Interviewer: The starting design is an antibody Fv against UPF0235 protein RC1301 from Rickettsia conorii.

The target sequence is: MDKFYNYNSSSHQALLSFKVKPNSKQNLISNFVIINNIPYLKLSIKAIPEQGKANEEIINYLAKEWKLSRSNIEIIKGHTHSLKTILIKNINEDYLNLIINSYIK

The starting design is: VH: EVQLVQSGAEVKKPGASVKVSCKASGYTFTDAILHWVRQAPGQGLEWIGYINPYSGKPTYRRKFQGRVTMTADTSTSTVYMELSSLRSEDTAVYYCARIDRPPPGPSEDYWGQGTLVTVSS VL: DVQVTQSPSSLSASVGDRVTITCRSSQSIQSYNGFNGLSWYLHKPGKAPQLLIYETSNRASGVPDRFSGSGSGTDFTLTISSLQPEDFATYYCQQDDFLRLTFGQGTKVEIK

In silico complex, binder last:
């Protein structure tokens, strides 16, 4: 079964791939796009493309939108690139599935 | 090309501390986490932890919690691993490594040359 | 923490032999879209570890096709189809549990 994220049920952690567009009119998670067979969740961020500002806003937005603690969200790859990998800690898989399925079209 | 260059060998007495450096070049320093791995003589590879140079936040293997401190200096593109309260079993070659997993992109490994730390009386 | 155990701890072989090394993880890490955190490394004294296989079965850049990996769940295998003189080394499996790494204790492959 294809999945749109990697999940570890023993540690309750997830790895997700994002394609980020900074300097947008609004903060918005839209849908997945497939790049080289990897699903990326598209994310528009209002912050200008200074990497520190956009990255902080990504974390704040995901924390708010997905009702997660900011300390459980870590960008681990691609801090200066539009394609980012994010580690999410302390998340229930069923909850994550509900969230992710809302973006699948 | 990506390079990780480590500081030179160290000789320390039990109870002392050692601080090993790892200077990164050939990529944007804050774009990837860096791991520390060691190998004691006659022993296997042992993961110590990683640091995220963007946030400066480390994650340590539980065995080393309380004895290890990892820091990052973005102005010099250098990470440091400090191990305190040294014992003879801490004698090892210490490696820093950029281990690019998971996607995006191909998985690549970049390892420093290693730093021998010898703990002897 | 995830623990990984290799078997055998050492073996003797001749050039041209088929060599198989196994790795068992204490916890299953579910594979998503073909990804998992199991890698194989070759290590020789005085050199940094060399990545051979990542994500169970993918050969790293520049690694000869005599090296192959397989497995799922908790059980994984590295195979060297025809051992070459440069392949006498110590081999490690390495589990990546969402950035927390665990190495097996190693398998030393020695010349017979």
């Amino acid at each position: 079964m294809d999945k749109f994220y990697n999940y570890n049920s023993s540690s309750h952690q997830a790895l997700l791939s994002f394609k980020v567009k900074p300097n947008s009119k609004q903060n918005l998670i839209s849908n997945f796009v497939i790049i080289n067979n990897i699903p990326y969740l598209k994310l528009s961020i209002k912050a200008i493309p200074e990497q520190g500002k956009a990255n902080e806003e990504i974390i704040n937005y995901l924390a708010k939108e997905w009702k997660l603690s900011r300390s459980n969200i870590e960008i681990i790859k691609g801090h200066t690139h539009s394609l980012k990998t994010i580690l999410i800690k302390n998340i229930n898989e069923d909850y994550l599935n509900l969230i992710i399925n809302s973006y699948i079209k | 090309e990506v390079q990780l260059v480590q500081s030179g060998a160290e000789v320390k007495k039990p109870g002392a501390s050692v601080k090993v450096s790892c200077k990164a070049s050939g990529y944007t320093f804050t774009d990837a986490i860096l791991h520390w791995v060691r190998q004691a003589p006659g022993q296997g590879l042992e993961w110590i932890g990683y640091i995220n140079p963007y946030s400066g936040k480390p994650t340590y293997r539980r065995k080393f919690q309380g004895r290890v401190t990892m820091t990052a200096d973005t102005s010099t593109s250098t990470v440091y691993m400090e191990l305190s309260s040294l014992r003879s079993e801490d004698t090892a070659v210490y490696y820093c490594a950029r281990i690019d997993r998971p996607p995006p992109g191909p998985s690549e490994d970049y390892w420093g040359q290693g730093t021998l730390v010898t703990v002897s009386s | 923490d995830v623990q990984v155990t290799q078997s055998p701890s050492s073996l003797s072989a001749s050039v041209g032999d088929r060599v198989t090394i196994t790795c068992r993880s204490s916890q299953s890490i579910q594979s998503y879209n073909g990804f998992n955190g199991l890698s194989w490394y070759l290590h020789k004294p005085g050199k940094a570890p060399q990545l051979l296989i990542y994500e169970t079965s993918n050969r790293a850049s520049g690694v000869p096709d005599r090296f192959s990996g397989s497995g799922s769940g908790t059980d994984f295998t590295l195979t060297i189809s025809s051992l070459q003189p440069e392949d006498f080394a110590t081999y490690y499996c390495q589990q990546d549990d969402f950035l927390r790494l665990t190495f097996g204790q190693g398998t030393k492959v020695e010349i017979k």

How does it sit on the target?

Designer: With each chain numbered sequentially, heavy-chain Asp31 hydrogen-bonds to the target loop from Gly78 to His81, while prolines in the third heavy-chain loop lie around target Ile38 and Lys77. The first light-chain loop meets the target's N-terminal stretch, and light-chain Phe98 rests across the strands carrying target Tyr7, Leu15 and Leu87. All structures and binding effects here come from computational prediction, not laboratory measurement.

Interviewer: Does light-chain F35Y strengthen the hold on the target?

Designer: No, predicted binding stays roughly where it was. Phenylalanine in this first-loop position lies against target Ile38, whereas tyrosine lies against target Asn6 and Leu15. That looks like an even trade, and the starting design remains the parent sequence.

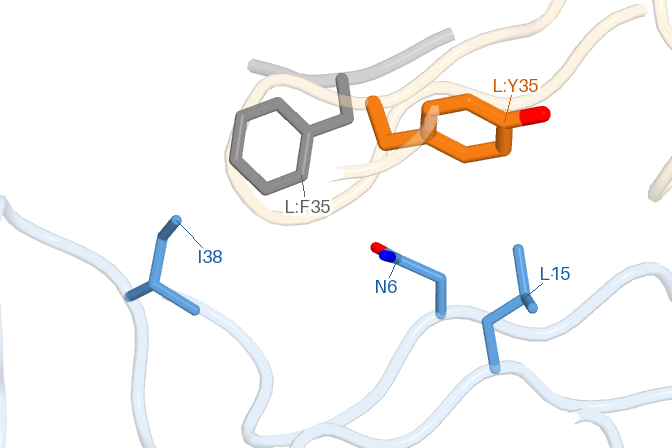
Light-chain F35Y, with the old side chain in gray, the new one in orange, and target Asn6, Leu15 and Ile38 in blue. Here and below, any dashes link polar atoms that lie close in one sampled model; the text counts only contacts that most of the models share.

Interviewer: Does heavy-chain P103S + light-chain Q30S + F35L improve recognition?

Designer: No, modelled recognition probably worsens, so the candidate is dropped. Heavy-chain Ser103 hydrogen-bonds to target Lys77 but gives up the proline's contacts with target Ile38 and Thr85. Light-chain Ser30 bonds to the backbone of target Tyr7, and light-chain Leu35 touches target Asn6 and Ile38. The losses may outweigh the gains, but no substitution is isolated.

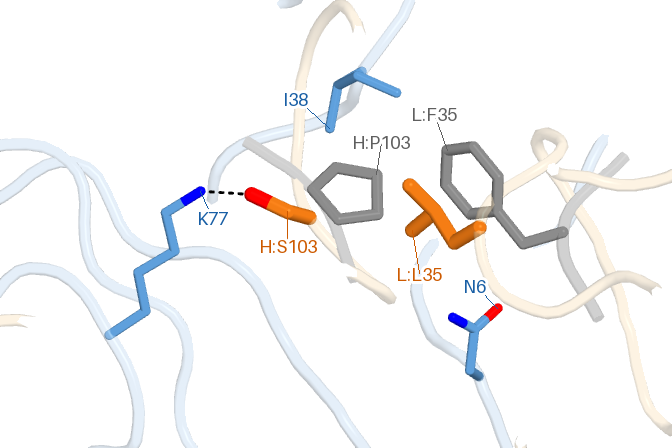
Heavy-chain P103S + light-chain F35L beside target Asn6, Ile38 and Lys77.

Interviewer: Would light-chain N33Y be expected to raise or lower binding?

Designer: Raise it, most likely. The asparagine contacts only target Lys3. Tyrosine keeps the hydrogen bond to that residue's backbone and spreads over target Met1, Ile38 and Pro39. An aromatic ring plausibly covers this nonpolar patch better than a small amide. This becomes the parent sequence.

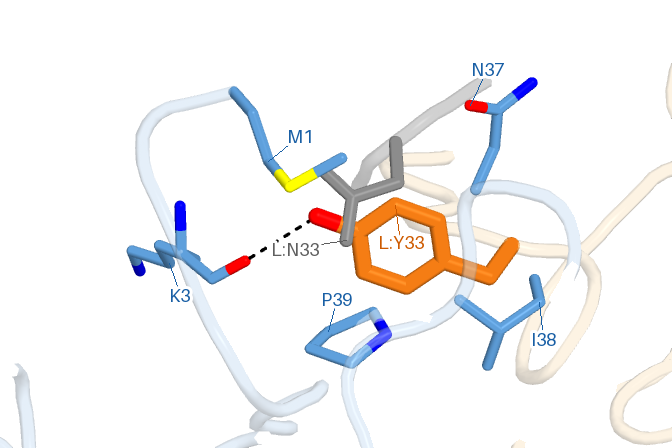
Light-chain N33Y near target Met1, Lys3, Ile38 and Pro39, with the old binder laid onto the new pose.

Interviewer: True or false: heavy-chain A32H + I33V + R101P would boost affinity.

Designer: True, predicted affinity goes up, and all three are carried forward. Heavy-chain Val33 and Pro101 now settle against target Ile76, and the proline keeps the arginine's backbone bond to target Lys77. Heavy-chain His32, like the alanine, only grazes target Ile76. Closer nonpolar packing may help, as may removing a positive charge near a lysine, but the credit belongs to the group.

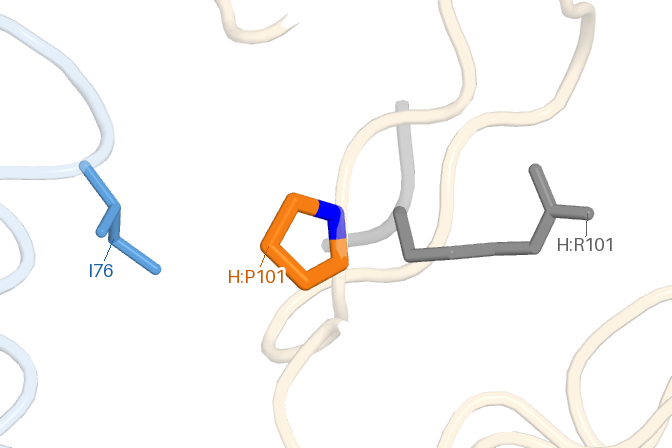
Heavy-chain R101P beside target Ile76, with the old binder laid onto the new pose.

Interviewer: Characterise the outcome of heavy-chain D31N + Y54T + light-chain Y32L.

Designer: Severely impaired binding is predicted, and the parent sequence stays. In the parent, heavy-chain Asp31 bonds along target Gly78 to His81, heavy-chain Tyr54 meets target Asn55 and His79, and light-chain Tyr32 covers target Tyr5, Asn6 and Pro39. The candidate cannot be placed reliably, so there are no new contacts to explain the drop.

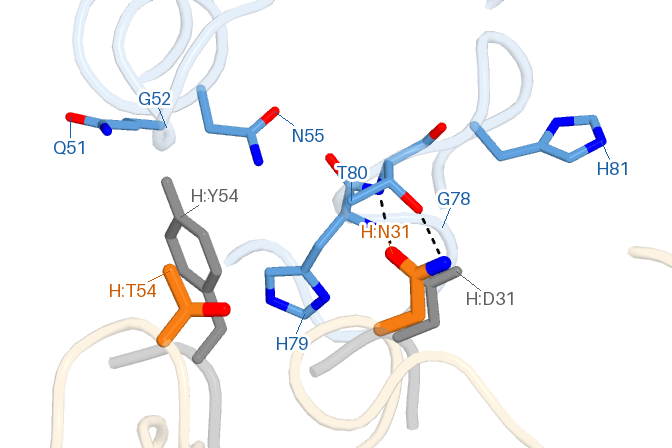
Heavy-chain D31N + Y54T with target Asn55 and Gly78 to His81.

Interviewer: Is the light-chain S31E candidate worse at binding than the parent sequence?

Designer: No, it is predicted to be slightly better, and it is kept. Neither serine nor glutamate makes a lasting target contact here. Elsewhere, heavy-chain Lys57 loses both a bond to target Ser71 and an unfavorable approach to target Lys89. The contacts offer no clear explanation.

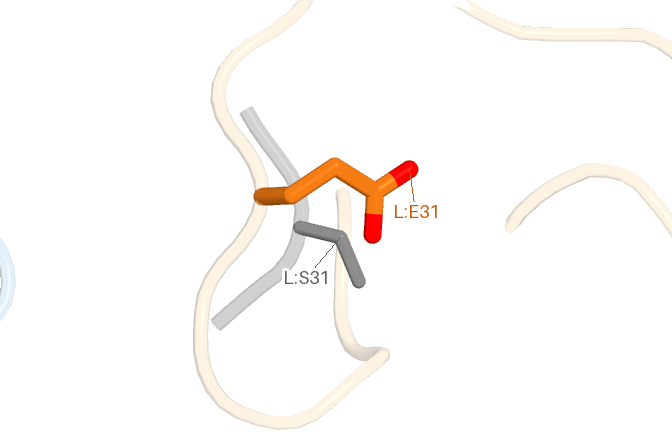
Light-chain S31E, with no target residue close enough to draw.

Interviewer: Does heavy-chain P103E + S107P + light-chain D97N strengthen the hold?

Designer: Yes, it strengthens modelled binding and becomes the parent sequence. Heavy-chain Glu103 retains the proline's contact with target Ile38 and adds a salt bridge to target Lys77, which heavy-chain Asp100 now pairs with too. Heavy-chain position 107 stays off the target, and light-chain Asn97 bonds to target Asn8 as the aspartate does. Charge pairing is a plausible reason, though it is not isolated.

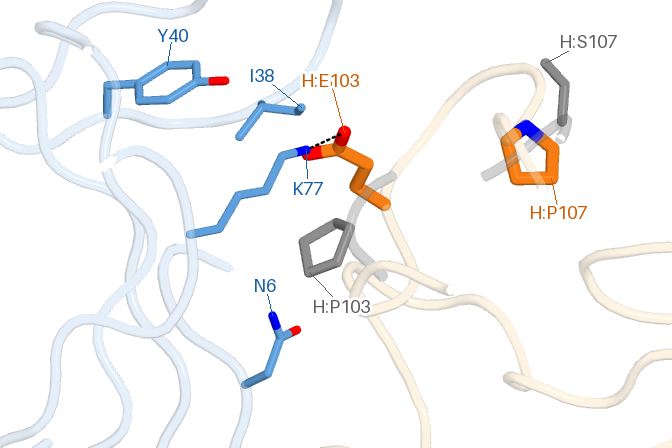
Heavy-chain P103E + S107P with target Asn6, Ile38, Tyr40 and Lys77.

Interviewer: Does heavy-chain D31H + H32E + light-chain E31H confer improved recognition?

Designer: No, predicted recognition worsens sharply, so none is kept. Heavy-chain His31 holds the backbone pairing with target Gly78 but lacks the aspartate's bonds to target Thr80. Heavy-chain Glu32 leans on target Lys77, as the histidine does. Light-chain His31 forfeits a salt bridge that the glutamate makes with target Lys3 in this parent. Either lost carboxylate could matter.

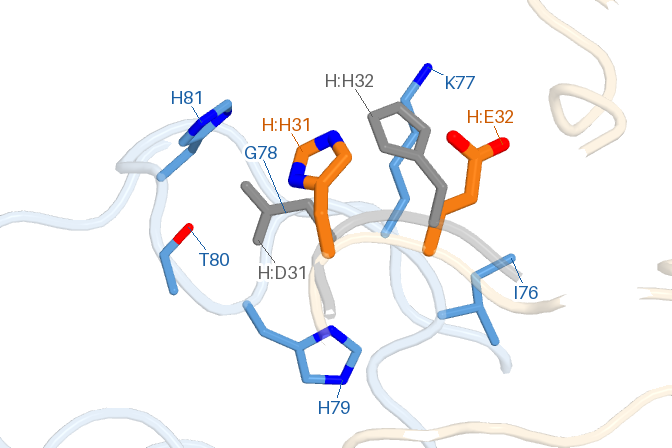
Heavy-chain D31H + H32E along target Ile76 to His81.

Interviewer: Would heavy-chain S55Y + D100Q + light-chain F98V be expected to raise or lower binding?

Designer: Lower it, most likely, so the parent sequence stands. Heavy-chain Tyr55 reaches target Glu74 and Ile75, where serine hardly engages. However, heavy-chain Gln100 loses the salt bridge to target Lys77, and light-chain Val98 keeps most of the phenylalanine's contacts but falls short of target Leu87. The missing charge and bulk may cost more than the tyrosine adds.

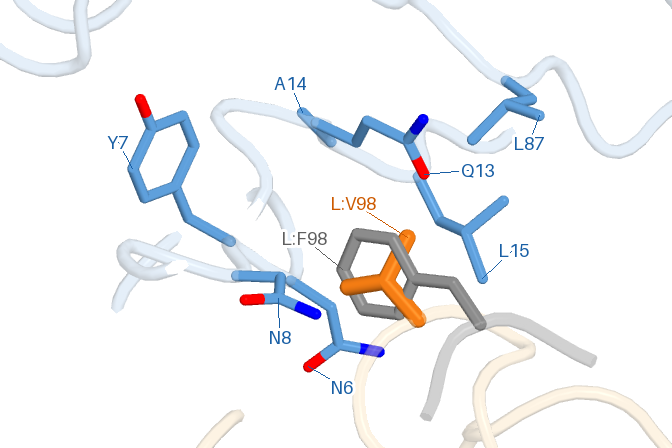
Light-chain F98V among target Asn6 to Asn8, Gln13 to Leu15, and Leu87.

Interviewer: True or false: heavy-chain D100E + P104H + light-chain Y33L would boost affinity.

Designer: False; computed affinity falls steeply, and the candidate is discarded. Heavy-chain Glu100 preserves the salt bridge to target Lys77. Heavy-chain His104 trades packing against target Asn37 and Ile38 for a bond to target Asn36. Light-chain Leu33 still reaches target Pro39 but lacks the tyrosine's current hydrogen bonds to target Asn6 and Ser17. The latter two substitutions seem the likelier causes.

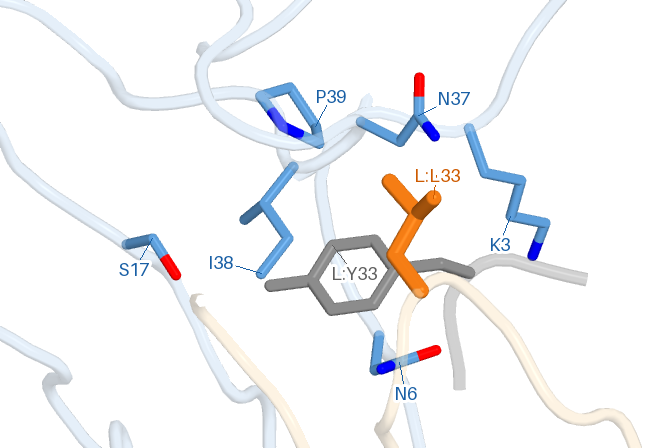
Light-chain Y33L with target Asn6, Ser17 and Asn37 to Pro39.

Interviewer: How would you characterise light-chain Q30K + Y33F + N97D?

Designer: Impaired binding is predicted, so the parent sequence is retained. Light-chain Lys30 exchanges hydrogen bonds with target Tyr7 and Asn8 for a salt bridge to target Glu93. Light-chain Phe33 lies against target Lys3, Phe4 and Pro39 without bonding to target Asn6 or Ser17, while light-chain Asp97 still bonds to target Asn8. The tyrosine's hydroxyl may matter, though the accompanying changes blur that inference.

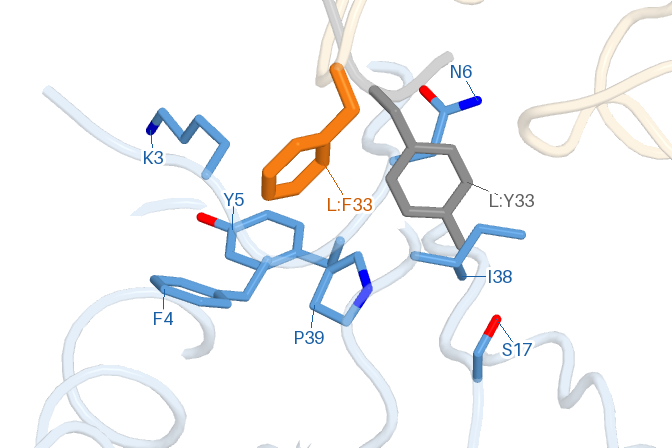
Light-chain Y33F with target Lys3 to Asn6, Ser17 and Pro39.

Interviewer: Is heavy-chain D31T + Y54H + light-chain Y32N worse at binding than the parent sequence?

Designer: Yes, far worse in the prediction, and it is set aside. Heavy-chain Thr31 keeps target Gly78 but loses the bonds to target His79 and Thr80. Heavy-chain His54 touches target Asn55 without the tyrosine's hydrogen bond, and light-chain Asn32 leaves target Asn6 for target Glu93. The whole binder shifts, perhaps because its grip on the target loop loosens.

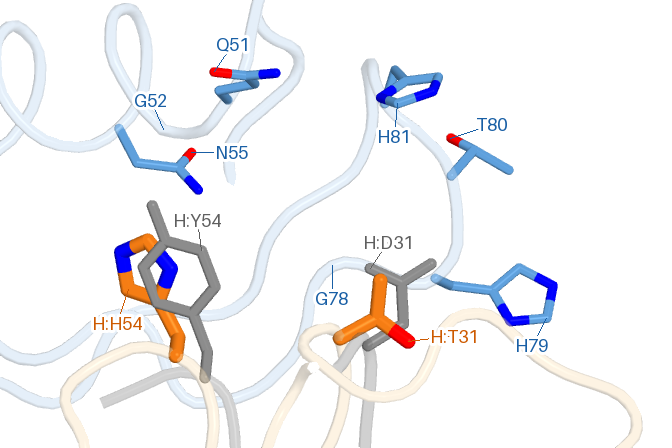
Heavy-chain D31T + Y54H near target Asn55 and Gly78 to His81.

Interviewer: Does heavy-chain P101M + E103M + light-chain F98K tighten the hold?

Designer: No, predicted binding gets much weaker, and nothing carries forward. The substitutions remove the proline against target Ile76, a glutamate paired with target Lys77, and the ring spanning the strands around target Leu15. Burying a lysine in that ring's place could be costly, but no dependable pose emerges to show it.

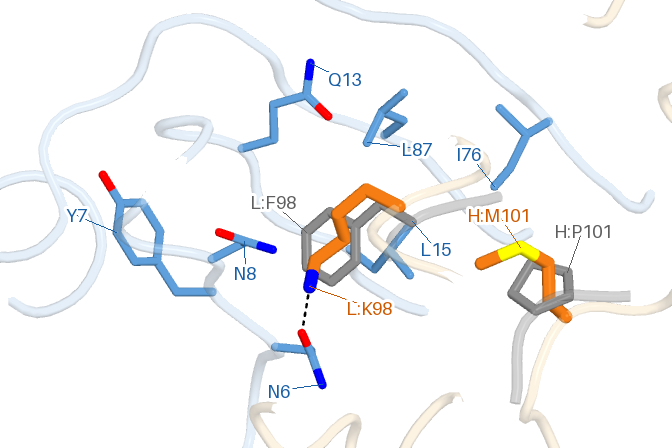
Light-chain F98K + heavy-chain P101M with target Tyr7, Leu15, Ile76 and Leu87.

Interviewer: Does heavy-chain I99L + light-chain I29V + F35L improve recognition?

Designer: Yes, modelled recognition improves slightly, making this the parent sequence. None of these loop positions holds a steady target contact before or after. Heavy-chain Pro101 and light-chain Tyr32 both gain contact with target Leu15, so the effect may come indirectly from how the loops settle.

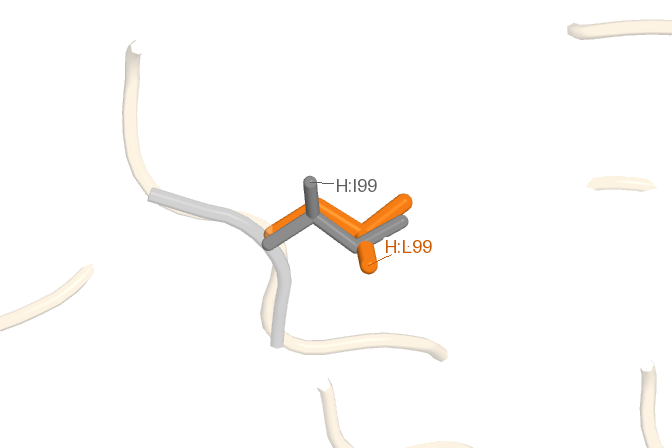
Heavy-chain I99L, with no target residue near enough to show.

Interviewer: Would heavy-chain K57N be expected to raise or lower binding?

Designer: Neither; it would likely leave binding unchanged, so lysine stays. Asparagine in this second-loop position removes a positive charge near target Lys89 and only brushes target Glu74. Meanwhile, light-chain Tyr33 loses a bond to target Asn6. The repulsion may be mild, or its relief may be offset.

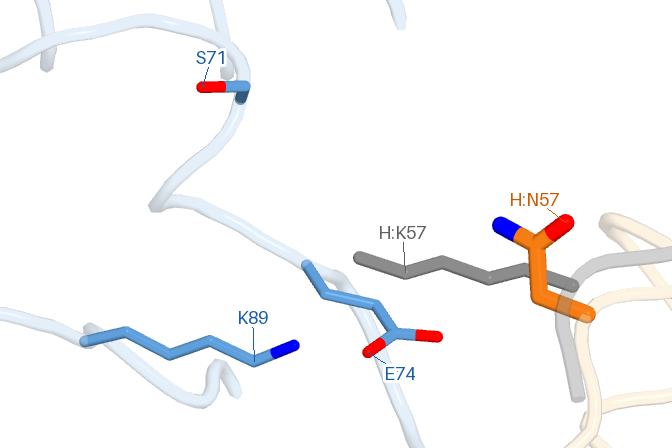
Heavy-chain K57N near target Ser71, Glu74 and Lys89.

Interviewer: True or false: light-chain L35F would boost affinity.

Designer: False; predicted affinity stays level, and leucine remains. Neither side chain engages the target consistently. This reversal suggests that light-chain F35L contributes little on its own to the earlier slight gain.

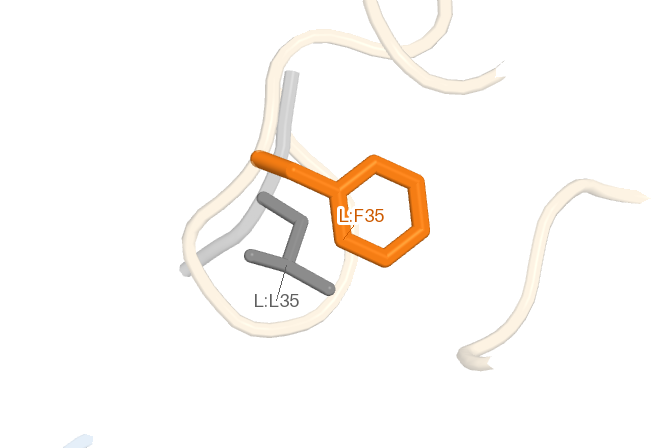
Light-chain L35F, with no target residue within drawing range.

Interviewer: Characterise the outcome of light-chain Q30Y.

Designer: Slightly impaired binding is predicted, so glutamine stays. Both side chains bond to the backbone of target Tyr7. Tyrosine adds a bond to target Lys3 and packing against target Asn6 and Tyr7, but loses the bond to target Asn8. Heavy-chain contacts with target Asn55 and Leu15 also go, so the larger ring may disturb the wider fit.

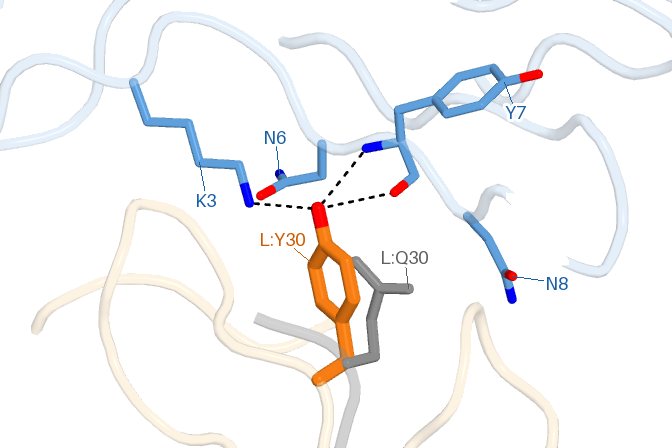
Light-chain Q30Y beside target Lys3, Asn6, Tyr7 and Asn8.

Interviewer: Is the heavy-chain Y54A candidate worse at binding than the parent sequence?

Designer: No, they are predicted to be comparable, and the parent sequence stands. Alanine still touches target His79, though it loses the tyrosine's bond to target Asn55. The ring appears dispensable here. That turns suspicion toward the accompanying substitutions in the threonine and histidine candidates, without proving those two side chains harmless.

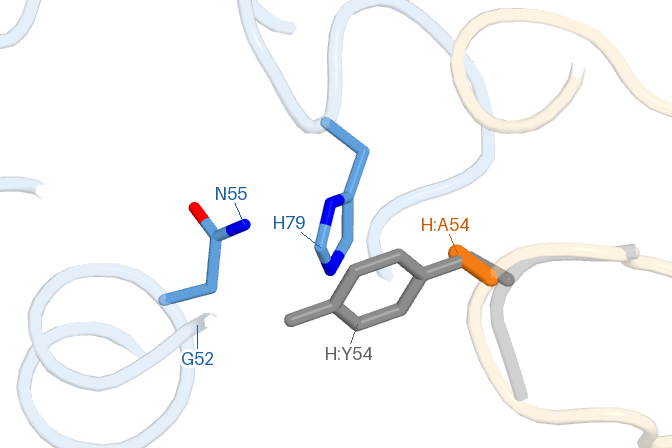
Heavy-chain Y54A near target Gly52, Asn55 and His79.

Interviewer: Does heavy-chain N52Q + light-chain E31S + Y33L strengthen the hold?

Designer: No, modelled binding gets much weaker, and the candidate is dropped. Heavy-chain Gln52 keeps the bonds to target Glu74 and Ile75 and adds one to target His79. Light-chain position 31 only skims target Asn6 either way. Light-chain Leu33 touches target Lys3 and Pro39 but again lacks the bonds to target Asn6 and Ser17, a recurring loss that may explain much of the drop.

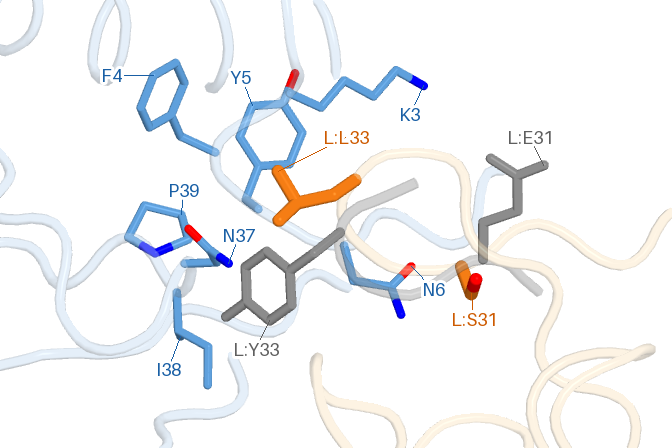
Light-chain Y33L + E31S with target Lys3 to Asn6 and Asn37 to Pro39.

Interviewer: Which design comes out best overall?

Designer: The one carrying heavy-chain A32H + I33V + I99L + R101P + P103E + S107P and light-chain I29V + S31E + N33Y + F35L + D97N. It is predicted to bind far better than the start, with a confidently modelled interface.

Its sequence is: VH: EVQLVQSGAEVKKPGASVKVSCKASGYTFTDHVLHWVRQAPGQGLEWIGYINPYSGKPTYRRKFQGRVTMTADTSTSTVYMELSSLRSEDTAVYYCARLDPPEPGPPEDYWGQGTLVTVSS VL: DVQVTQSPSSLSASVGDRVTITCRSSQSVQEYYGLNGLSWYLHKPGKAPQLLIYETSNRASGVPDRFSGSGSGTDFTLTISSLQPEDFATYYCQQDNFLRLTFGQGTKVEIK

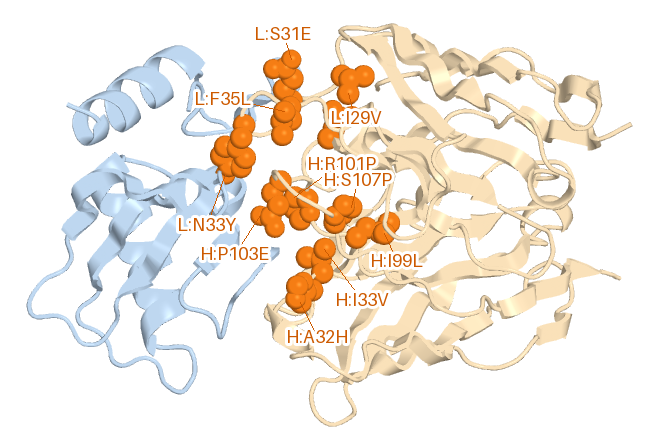
The whole final complex, with the target in pale blue, the binder in pale orange, and side chains that differ from the start as orange spheres.

Interviewer: What does this target want from a binder?

Designer: On the light chain, the predictions favor tyrosine at position 33, the clearest gain from a single substitution. It both covers target Ile38 and Pro39 and hydrogen-bonds to target Asn6 and Ser17. They also favor a broad aromatic ring at light-chain position 98 and, mildly, glutamine over tyrosine at light-chain position 30.

On the heavy chain, they favor Asp31 bonding to the target loop around Thr80, acidic side chains at heavy-chain positions 100 and 103 around target Lys77, and compact nonpolar ones at heavy-chain positions 33 and 101 over target Ile76. These preferences, like that for light-chain Phe98, are inferred from grouped substitutions.

The predictions argue against replacing heavy-chain Asp31 or Asp100, or light-chain Tyr32, Tyr33 or Phe98: every candidate that does so fares worse, though always alongside other changes. Heavy-chain positions 54 and 57 and light-chain position 35 tolerate the single substitutions tried, so they look like safer places to vary.